The target was a bacterial protein annotated as an amino acid transporter, of which the sequence used here may represent a single domain.

Target sequence: MDGMTYEHSPLGMWAPVSLNEVSARFVGVKTPWWVAGGLAIELAVGHRIRNHDDIDVLLLRRDQLTVQQVLPDWQWWAADPPGSLRPWIPGKELPAEVHDIWCQPGPGAPWQIQFMLDESYEQEWVSRRDSRVRRTIDTLGLTSTSGIPYLAPDVQLFYKAGAPRPKDEEDFTAVLPTLTDQQRRWLTHAITQAYGPHSWIDRLRA

The starting binder was a 73-residue minibinder: VDLSAVLYIFHDDSGNITKARLTIRSDGHVISSFSADSASAAEEMKEFAKSNGFELIHETDHDDIIYYYFREQ

Folding the sequences together gives this model.
Amino acid sequence: MDGMTYEHSPLGMWAPVSLNEVSARFVGVKTPWWVAGGLAIELAVGHRIRNHDDIDVLLLRRDQLTVQQVLPDWQWWAADPPGSLRPWIPGKELPAEVHDIWCQPGPGAPWQIQFMLDESYEQEWVSRRDSRVRRTIDTLGLTSTSGIPYLAPDVQLFYKAGAPRPKDEEDFTAVLPTLTDQQRRWLTHAITQAYGPHSWIDRLRA
Amino acid sequence: VDLSAVLYIFHDDSGNITKARLTIRSDGHVISSFSADSASAAEEMKEFAKSNGFELIHETDHDDIIYYYFREQ
Repeated sequence: MDGMTYEHSPLGMWAPVSLNEVSARFVGVKTPWWVAGGLAIELAVGHRIRNHDDIDVLLLRRDQLTVQQVLPDWQWWAADPPGSLRPWIPGKELPAEVHDIWCQPGPGAPWQIQFMLDESYEQEWVSRRDSRVRRTIDTLGLTSTSGIPYLAPDVQLFYKAGAPRPKDEEDFTAVLPTLTDQQRRWLTHAITQAYGPHSWIDRLRA
Repeated sequence: VDLSAVLYIFHDDSGNITKARLTIRSDGHVISSFSADSASAAEEMKEFAKSNGFELIHETDHDDIIYYYFREQ
């Protein structure tokens, strides 16, 4: 290893930073980024739905080194393989199978931000679940009233639909009334394509 | 010595649990791994981790697997 320790980071507790701190770290960054996960759903709804123990930020894989640019003195740990953490070497691109990065401000500190890497081809986002589910990067997210970019709720729900946990069902129920007809149609098509028959489809059509 | 555990819950395309695996690590090295092909085993493995002093610290998912990360208390 190029001077990096092989010791794993102990799995510590999560104490996420605020959305405002995430946004502040991205000031001046020209590559796209989005708040993801349950917080993206809350931004879409406009109010708190439930407690969140972490904060997720989506980047395109081609832009992965932005993590090191916005958190230059932090510890970055790649989930490689998923379920296991290893140090991420400065400047080295992660293998295609790595998509979660845990970040802490220093050794022994709580985990504060998770980054997730999704795929792209030219001007399109390409979903990791099914490469036939894709759309232009310009449509992938929305912006909150405070200027925070977040994944559009149809895209975020698509990822939650694969194997919904109880909190994913809460998020779906909370955001469903706010979905536009276009978002409902896109999500219905994406779920059908990637997962086949699905209990959310009837609720999306109601 | 830092003990950690990760529970992997595998699903089919319909969202049904098809397999569960509980992997225990000491200082990053796997020291035990348990696998079973049933939904009831998934719940048993989760209860095993909790009763042996592991606390859940993070949940994430991708590629039809839900990951439950635990640390020793």

The site on the target combined a nonpolar surface, formed by Leu11, Pro82, Gly83 and Trp102, with a recess around Trp14, Asp54 and Gln114 and a basic patch made of Arg129, Arg165 and Lys167. The binder met it mainly with side chains from its β-strands. All structures and binding effects described here were computed, and none was measured.

## Variant 1: E55V

E55V ranked far lower than the parent sequence, at this stage the starting design. Binder Glu55, on the fourth strand, had only grazed target Met13, yet with valine there the variant could not be placed reliably on the target. So marginal a contact did not explain the loss.

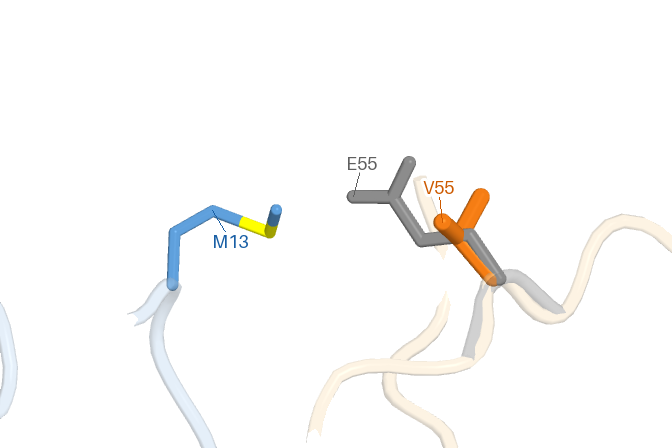
E55V laid onto the parent pose near target Met13, with the old side chain in gray, the new one in orange and target residues in blue. These views use one predicted model apiece and draw its polar contacts as dashes; the text goes by what most predictions agree on, which may be fewer bonds.

## Variant 2: A5Y

A5Y brought a large predicted loss. Ala5, in the binder's first strand, had no lasting contact with the target, and the tyrosine variant had no dependable binding mode. The much larger ring may have disturbed the binder's own packing.

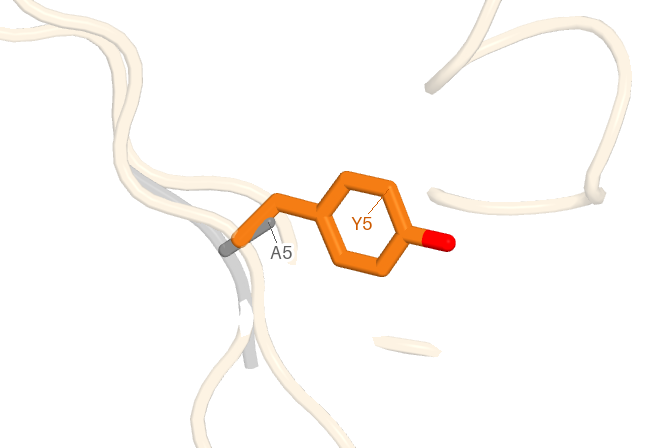
A5Y laid onto the parent pose, with no target residue close enough to be drawn.

## Variant 3: E55Q/I57R/Y67T

E55Q/I57R/Y67T scored far below the parent sequence. In the parent, binder Ile57 had rested against target Leu11 and Trp102, Tyr67 had covered Pro82 and Gly83, and Glu55 had brushed Met13. No convincing complex emerged for the variant. Placing a charge on a nonpolar surface and shrinking an aromatic side chain were both plausible causes, but the three mutations could not be separated.

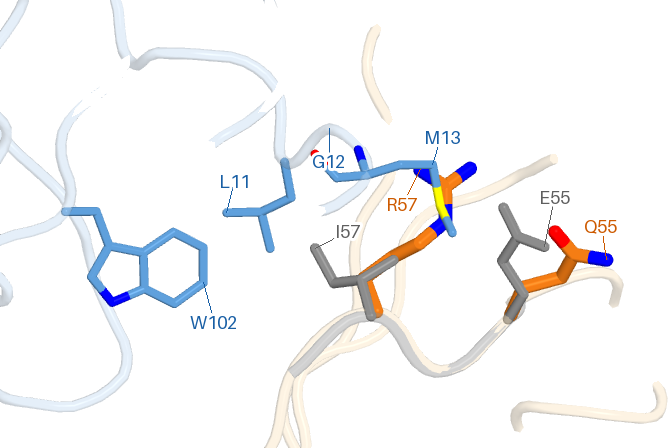
I57R and E55Q laid onto the parent pose beside target Leu11, Gly12, Met13 and Trp102.

## Variant 4: D13K

D13K gave a predicted gain and became the parent sequence. Asp13, in a binder loop, had lightly touched target Tyr195; the longer lysine also reached Gly162 and Ala194, though just as lightly. Elsewhere, binder Asp63 gained a backbone hydrogen bond to target Arg129. The lysine formed no salt bridge, so the benefit may have been indirect.

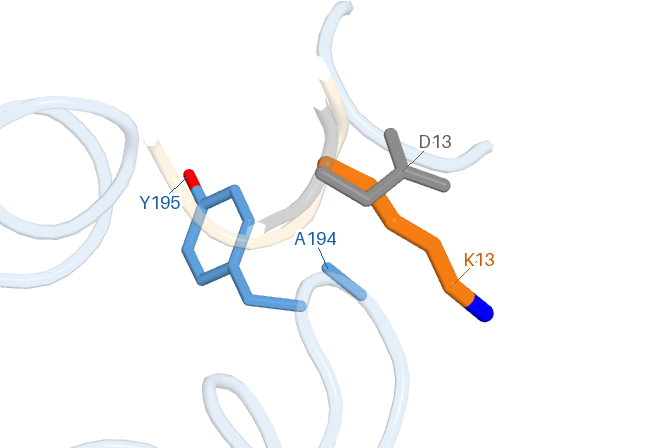
D13K near target Ala194 and Tyr195.

## Variant 5: R25Y

R25Y ranked lower than the parent sequence. From the binder's second strand, Arg25 had made a hydrogen bond to the backbone of target Gly83, whereas tyrosine only skimmed that residue. Binder Ile57 also lost its contact with target Trp102. A long, flexible hydrogen-bond donor probably suited this exposed backbone better than a rigid ring.

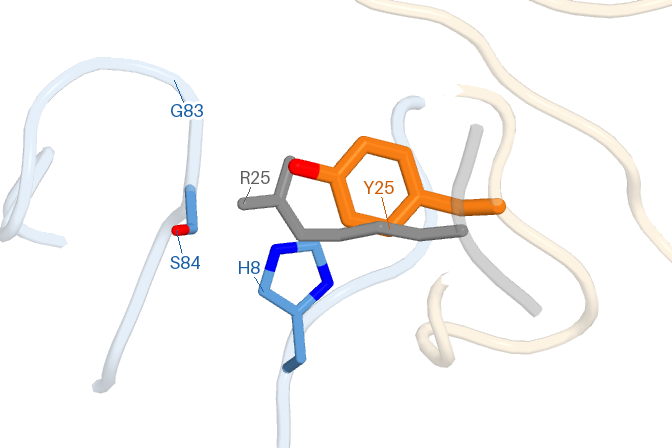
R25Y beside target His8, Gly83 and Ser84.

## Variant 6: G15F/E59Y/Y68R

A large predicted loss followed G15F/E59Y/Y68R. Binder Glu59 had formed salt bridges with target Arg165 and Lys167, while Gly15 had lain at the fringe of Gly162 and Ala163, and Tyr68 at the fringe of Arg165. The variant's position on the target was uncertain. It had exchanged a loop glycine for a bulky ring and become more positive next to a basic patch, and either change could have contributed.

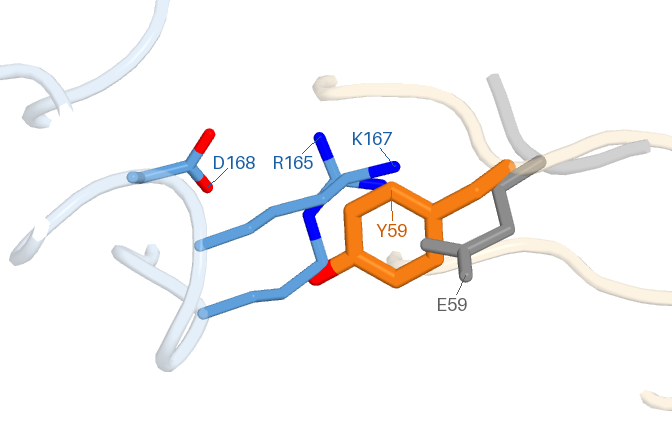
E59Y laid onto the parent pose near target Arg165, Lys167 and Asp168.

## Variant 7: F10K

F10K scored below the parent sequence. Neither phenylalanine nor lysine at this first-strand position touched the target consistently. Even so, binder Tyr8 came away from target Gly83, and binder Ile57 from Trp102. This suggested that Phe10 helped hold the binder's sheet in the shape needed for those contacts.

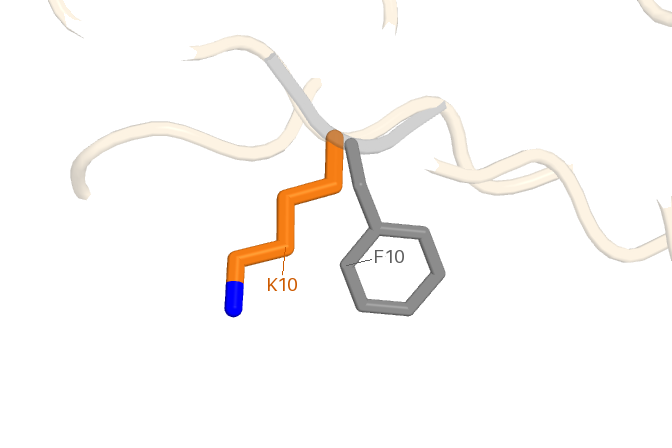
F10K, with no target residue near enough to be shown.

## Variant 8: D2H/H58F/R71E

D2H/H58F/R71E ranked far lower and yielded no reliable complex. Binder His58 had sat against target Trp14, Asp54 and Trp102, with hydrogen bonds to Asp54 and Gln114. Binder Arg71 had leaned on target Leu11, and Asp2 had grazed His8. Phenylalanine kept a ring at position 58 but could not make those hydrogen bonds, a likely cost that was not tested on its own.

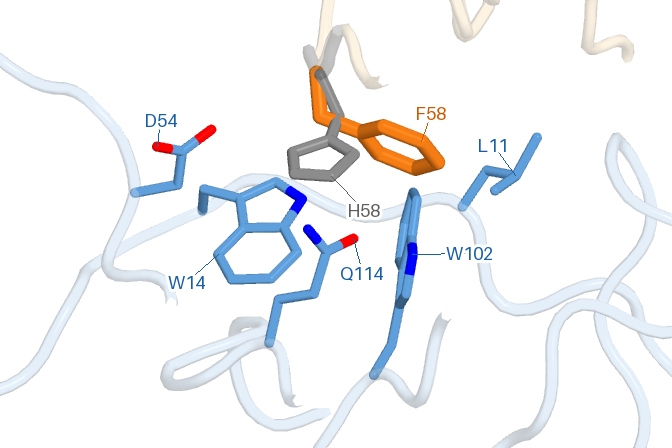
H58F laid onto the parent pose among target Leu11, Trp14, Asp54, Trp102 and Gln114.

## Variant 9: H11V/E59Y/Y69N

H11V/E59Y/Y69N scored far below the parent sequence. Binder Tyr69, on the fifth strand, had served two purposes, packing against target Leu11, Gly83 and Trp102 while hydrogen bonding to the Gly83 backbone. Asparagine was probably too short to do both. The variant, which found no well-defined pose, had also replaced binder His11 against target Ala163 and Glu59 at the basic patch, so no one mutation could be blamed.

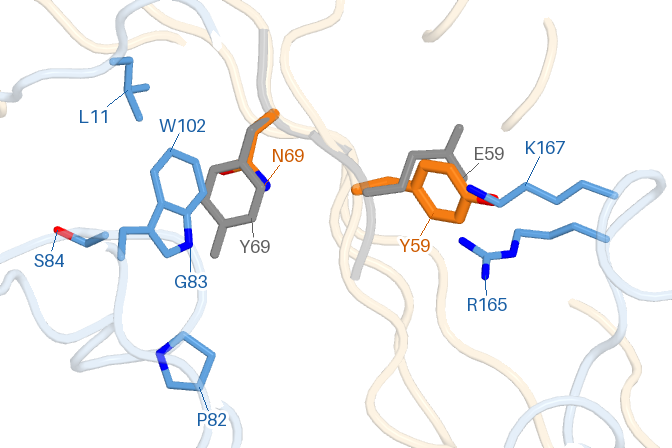
Y69N and E59Y laid onto the parent pose, with target residues including Leu11, Gly83, Trp102, Arg165 and Lys167.

## Variant 10: H58K

H58K ranked higher and was carried forward with D13K. Like the histidine, binder Lys58 packed against target Trp14, Asp54 and Trp102. In place of the hydrogen bonds to Asp54 and Gln114, it formed salt bridges with Asp54 and Asp56 and lay against Gln114. Lysine appeared to suit both aspects of the recess, offering a hydrocarbon stem to the tryptophans and a positive tip to the aspartates. The predicted gain came despite the loss of a hydrogen bond between binder Thr60 and target Asp100.

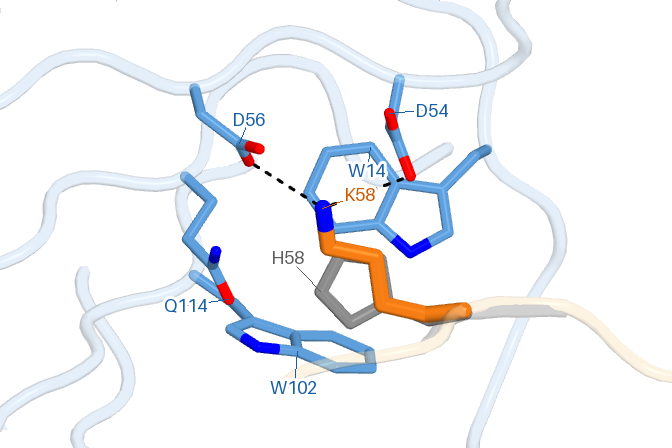
H58K among target Trp14, Asp54, Asp56, Trp102 and Gln114.

## Variant 11: D2E/H62Y/R71Y

D2E/H62Y/R71Y scored above the parent sequence, and all three mutations were kept. Binder Tyr62 retained the histidine's packing against target Pro82 and His99, added Arg128, and traded a hydrogen bond to His99 for one to the Glu97 backbone. Binder Tyr71 covered target Leu11 and Gly12, as arginine had, and extended to Met13, which binder Ile57 and Gln73 now also contacted. Glu2 lay against target Pro10 much as Asp2 had. Broader packing by the tyrosines was a reasonable explanation, although no mutation was isolated.

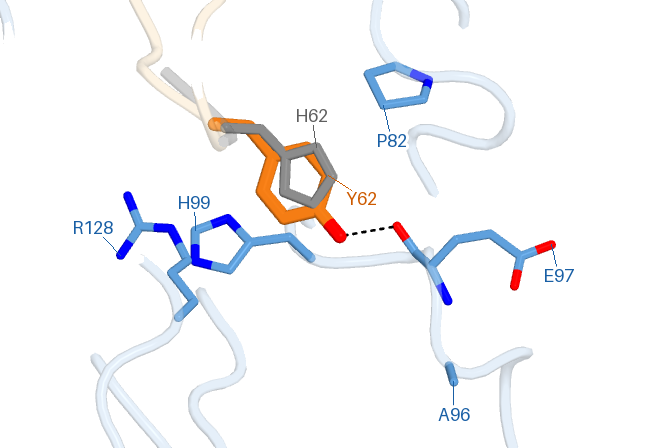
H62Y beside target Pro82, Ala96, Glu97, His99 and Arg128.

## Variant 12: I66R

I66R produced a predicted loss. Binder Ile66 had packed against target Arg165. Arginine kept that contact and added a hydrogen bond to the Ala163 backbone, but it brought two positive charges together. Binder Lys13 and Ile57 gained some packing, while the hydrogen bonds from binder Arg25 and Tyr62 to the target backbone disappeared, as did the salt bridge from binder Asp61 to target Arg129. Repulsion may have shifted the binder enough to break these more distant links.

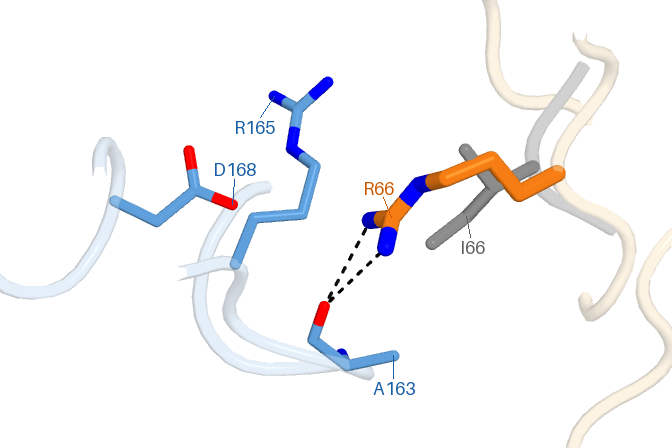
I66R near target Ala163, Arg165 and Asp168.

## Variant 13: E59V

E59V ranked about level with the parent sequence, which was retained. Valine gave up the salt bridges from binder Glu59 to target Arg165 and Lys167 and instead packed against Arg165, a contact that binder Ile66 lost. Exposed ion pairs often contribute little because water competes for both partners. The result implied that losing these bridges had not by itself caused the large losses in the two variants containing E59Y.

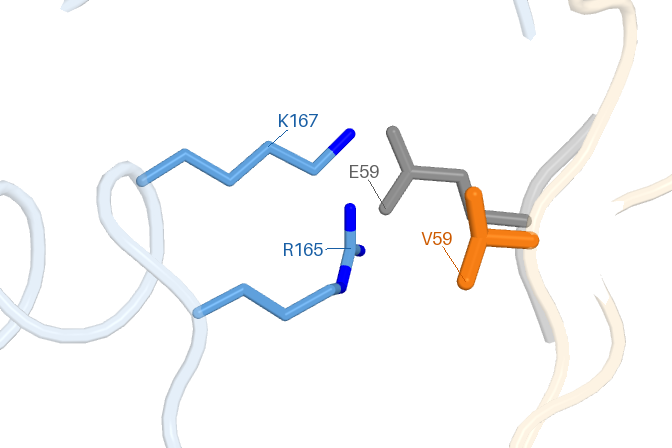
E59V facing target Arg165 and Lys167.

## Variant 14: K13Q/D27M/D63G

With K13Q/D27M/D63G came a large predicted loss and no trustworthy pose. All three positions lay in binder loops. Lys13 had lightly touched target Gly162, Ala194 and Tyr195, Asp27 had brushed His8 and Pro10, and Asp63 had made a backbone hydrogen bond to Arg129. These modest contacts did not account for the size of the loss; altered loop conformations were one possibility.

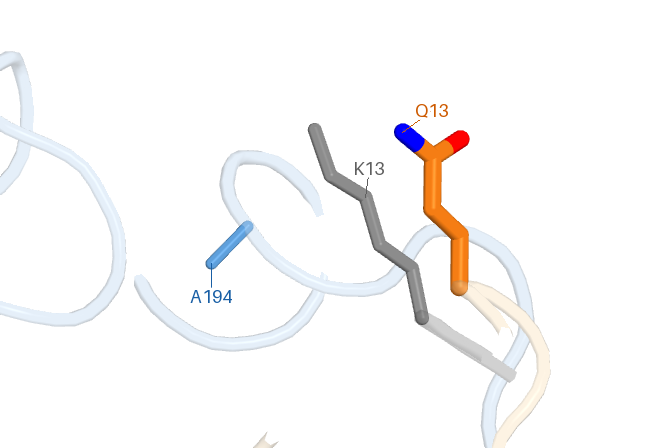
K13Q laid onto the parent pose near target Ala194.

## Variant 15: S4W/Y67W/Y71I

S4W/Y67W/Y71I ranked far lower than the parent sequence. Binder Trp4 still touched target Leu11, and Ile71 still covered Leu11, Gly12 and Met13, but Trp67 kept only Pro82, losing the tyrosine's contact with Gly83. Binder Arg25 gained packing on target Gly83 and a hydrogen bond to Ser84. However, binder Glu2 left target Pro10, Tyr8 left Gly83, and Tyr62 lost its bond to the Glu97 backbone. The bulky tryptophans may have upset a close fit, though their effects could not be distinguished from that of Y71I.

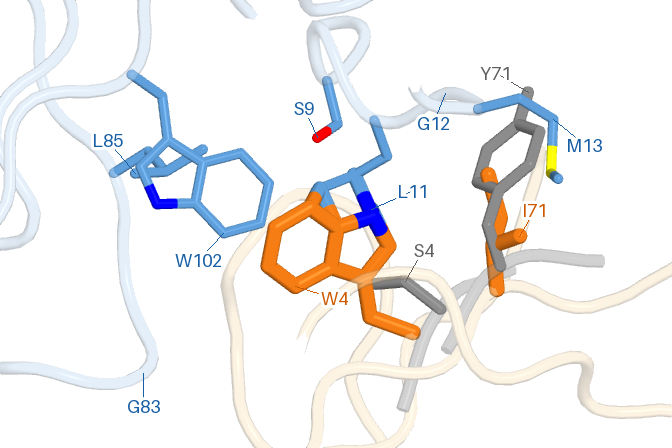
Y71I and S4W beside target residues including Leu11, Gly12, Met13, Gly83 and Trp102.

## What the target favored

The best design was variant 11, carrying D2E/D13K/H58K/H62Y/R71Y. It ranked far higher than the starting design, and its interface was predicted with confidence.

Final sequence: VELSAVLYIFHDKSGNITKARLTIRSDGHVISSFSADSASAAEEMKEFAKSNGFELIKETDYDDIIYYYFYEQ

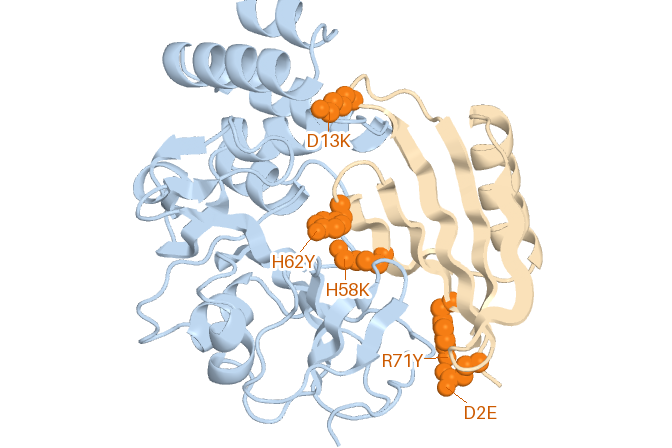
The final complex, with the target in pale blue, the binder in pale orange and the side chains that differ from the start as orange spheres.

The predictions favored an interface carried chiefly by the binder's fourth and fifth strands. Position 58 was best served by lysine, reaching past target Trp14 and Trp102 to Asp54 and Asp56. Around it, binder Ile57 and tyrosines at 62, 67, 69 and 71 covered the target's largely nonpolar surface, although their individual contributions were not established. Exposed target backbone was met by hydrogen-bond donors: binder Arg25 and Tyr69 at Gly83, and Tyr62 at Glu97. Lysine was preferred to aspartate at peripheral position 13.

At the target's basic patch, binder Asp61 paired with Arg129, position 59 accepted either glutamate or valine, and position 66 favored isoleucine over a positive charge. The predictions argued against tyrosine at 25 and, less directly, against adding tryptophans at 4 and 67. They also favored preserving binder Ala5, Phe10 and Glu55, where single mutations were costly despite little or no contact with the target.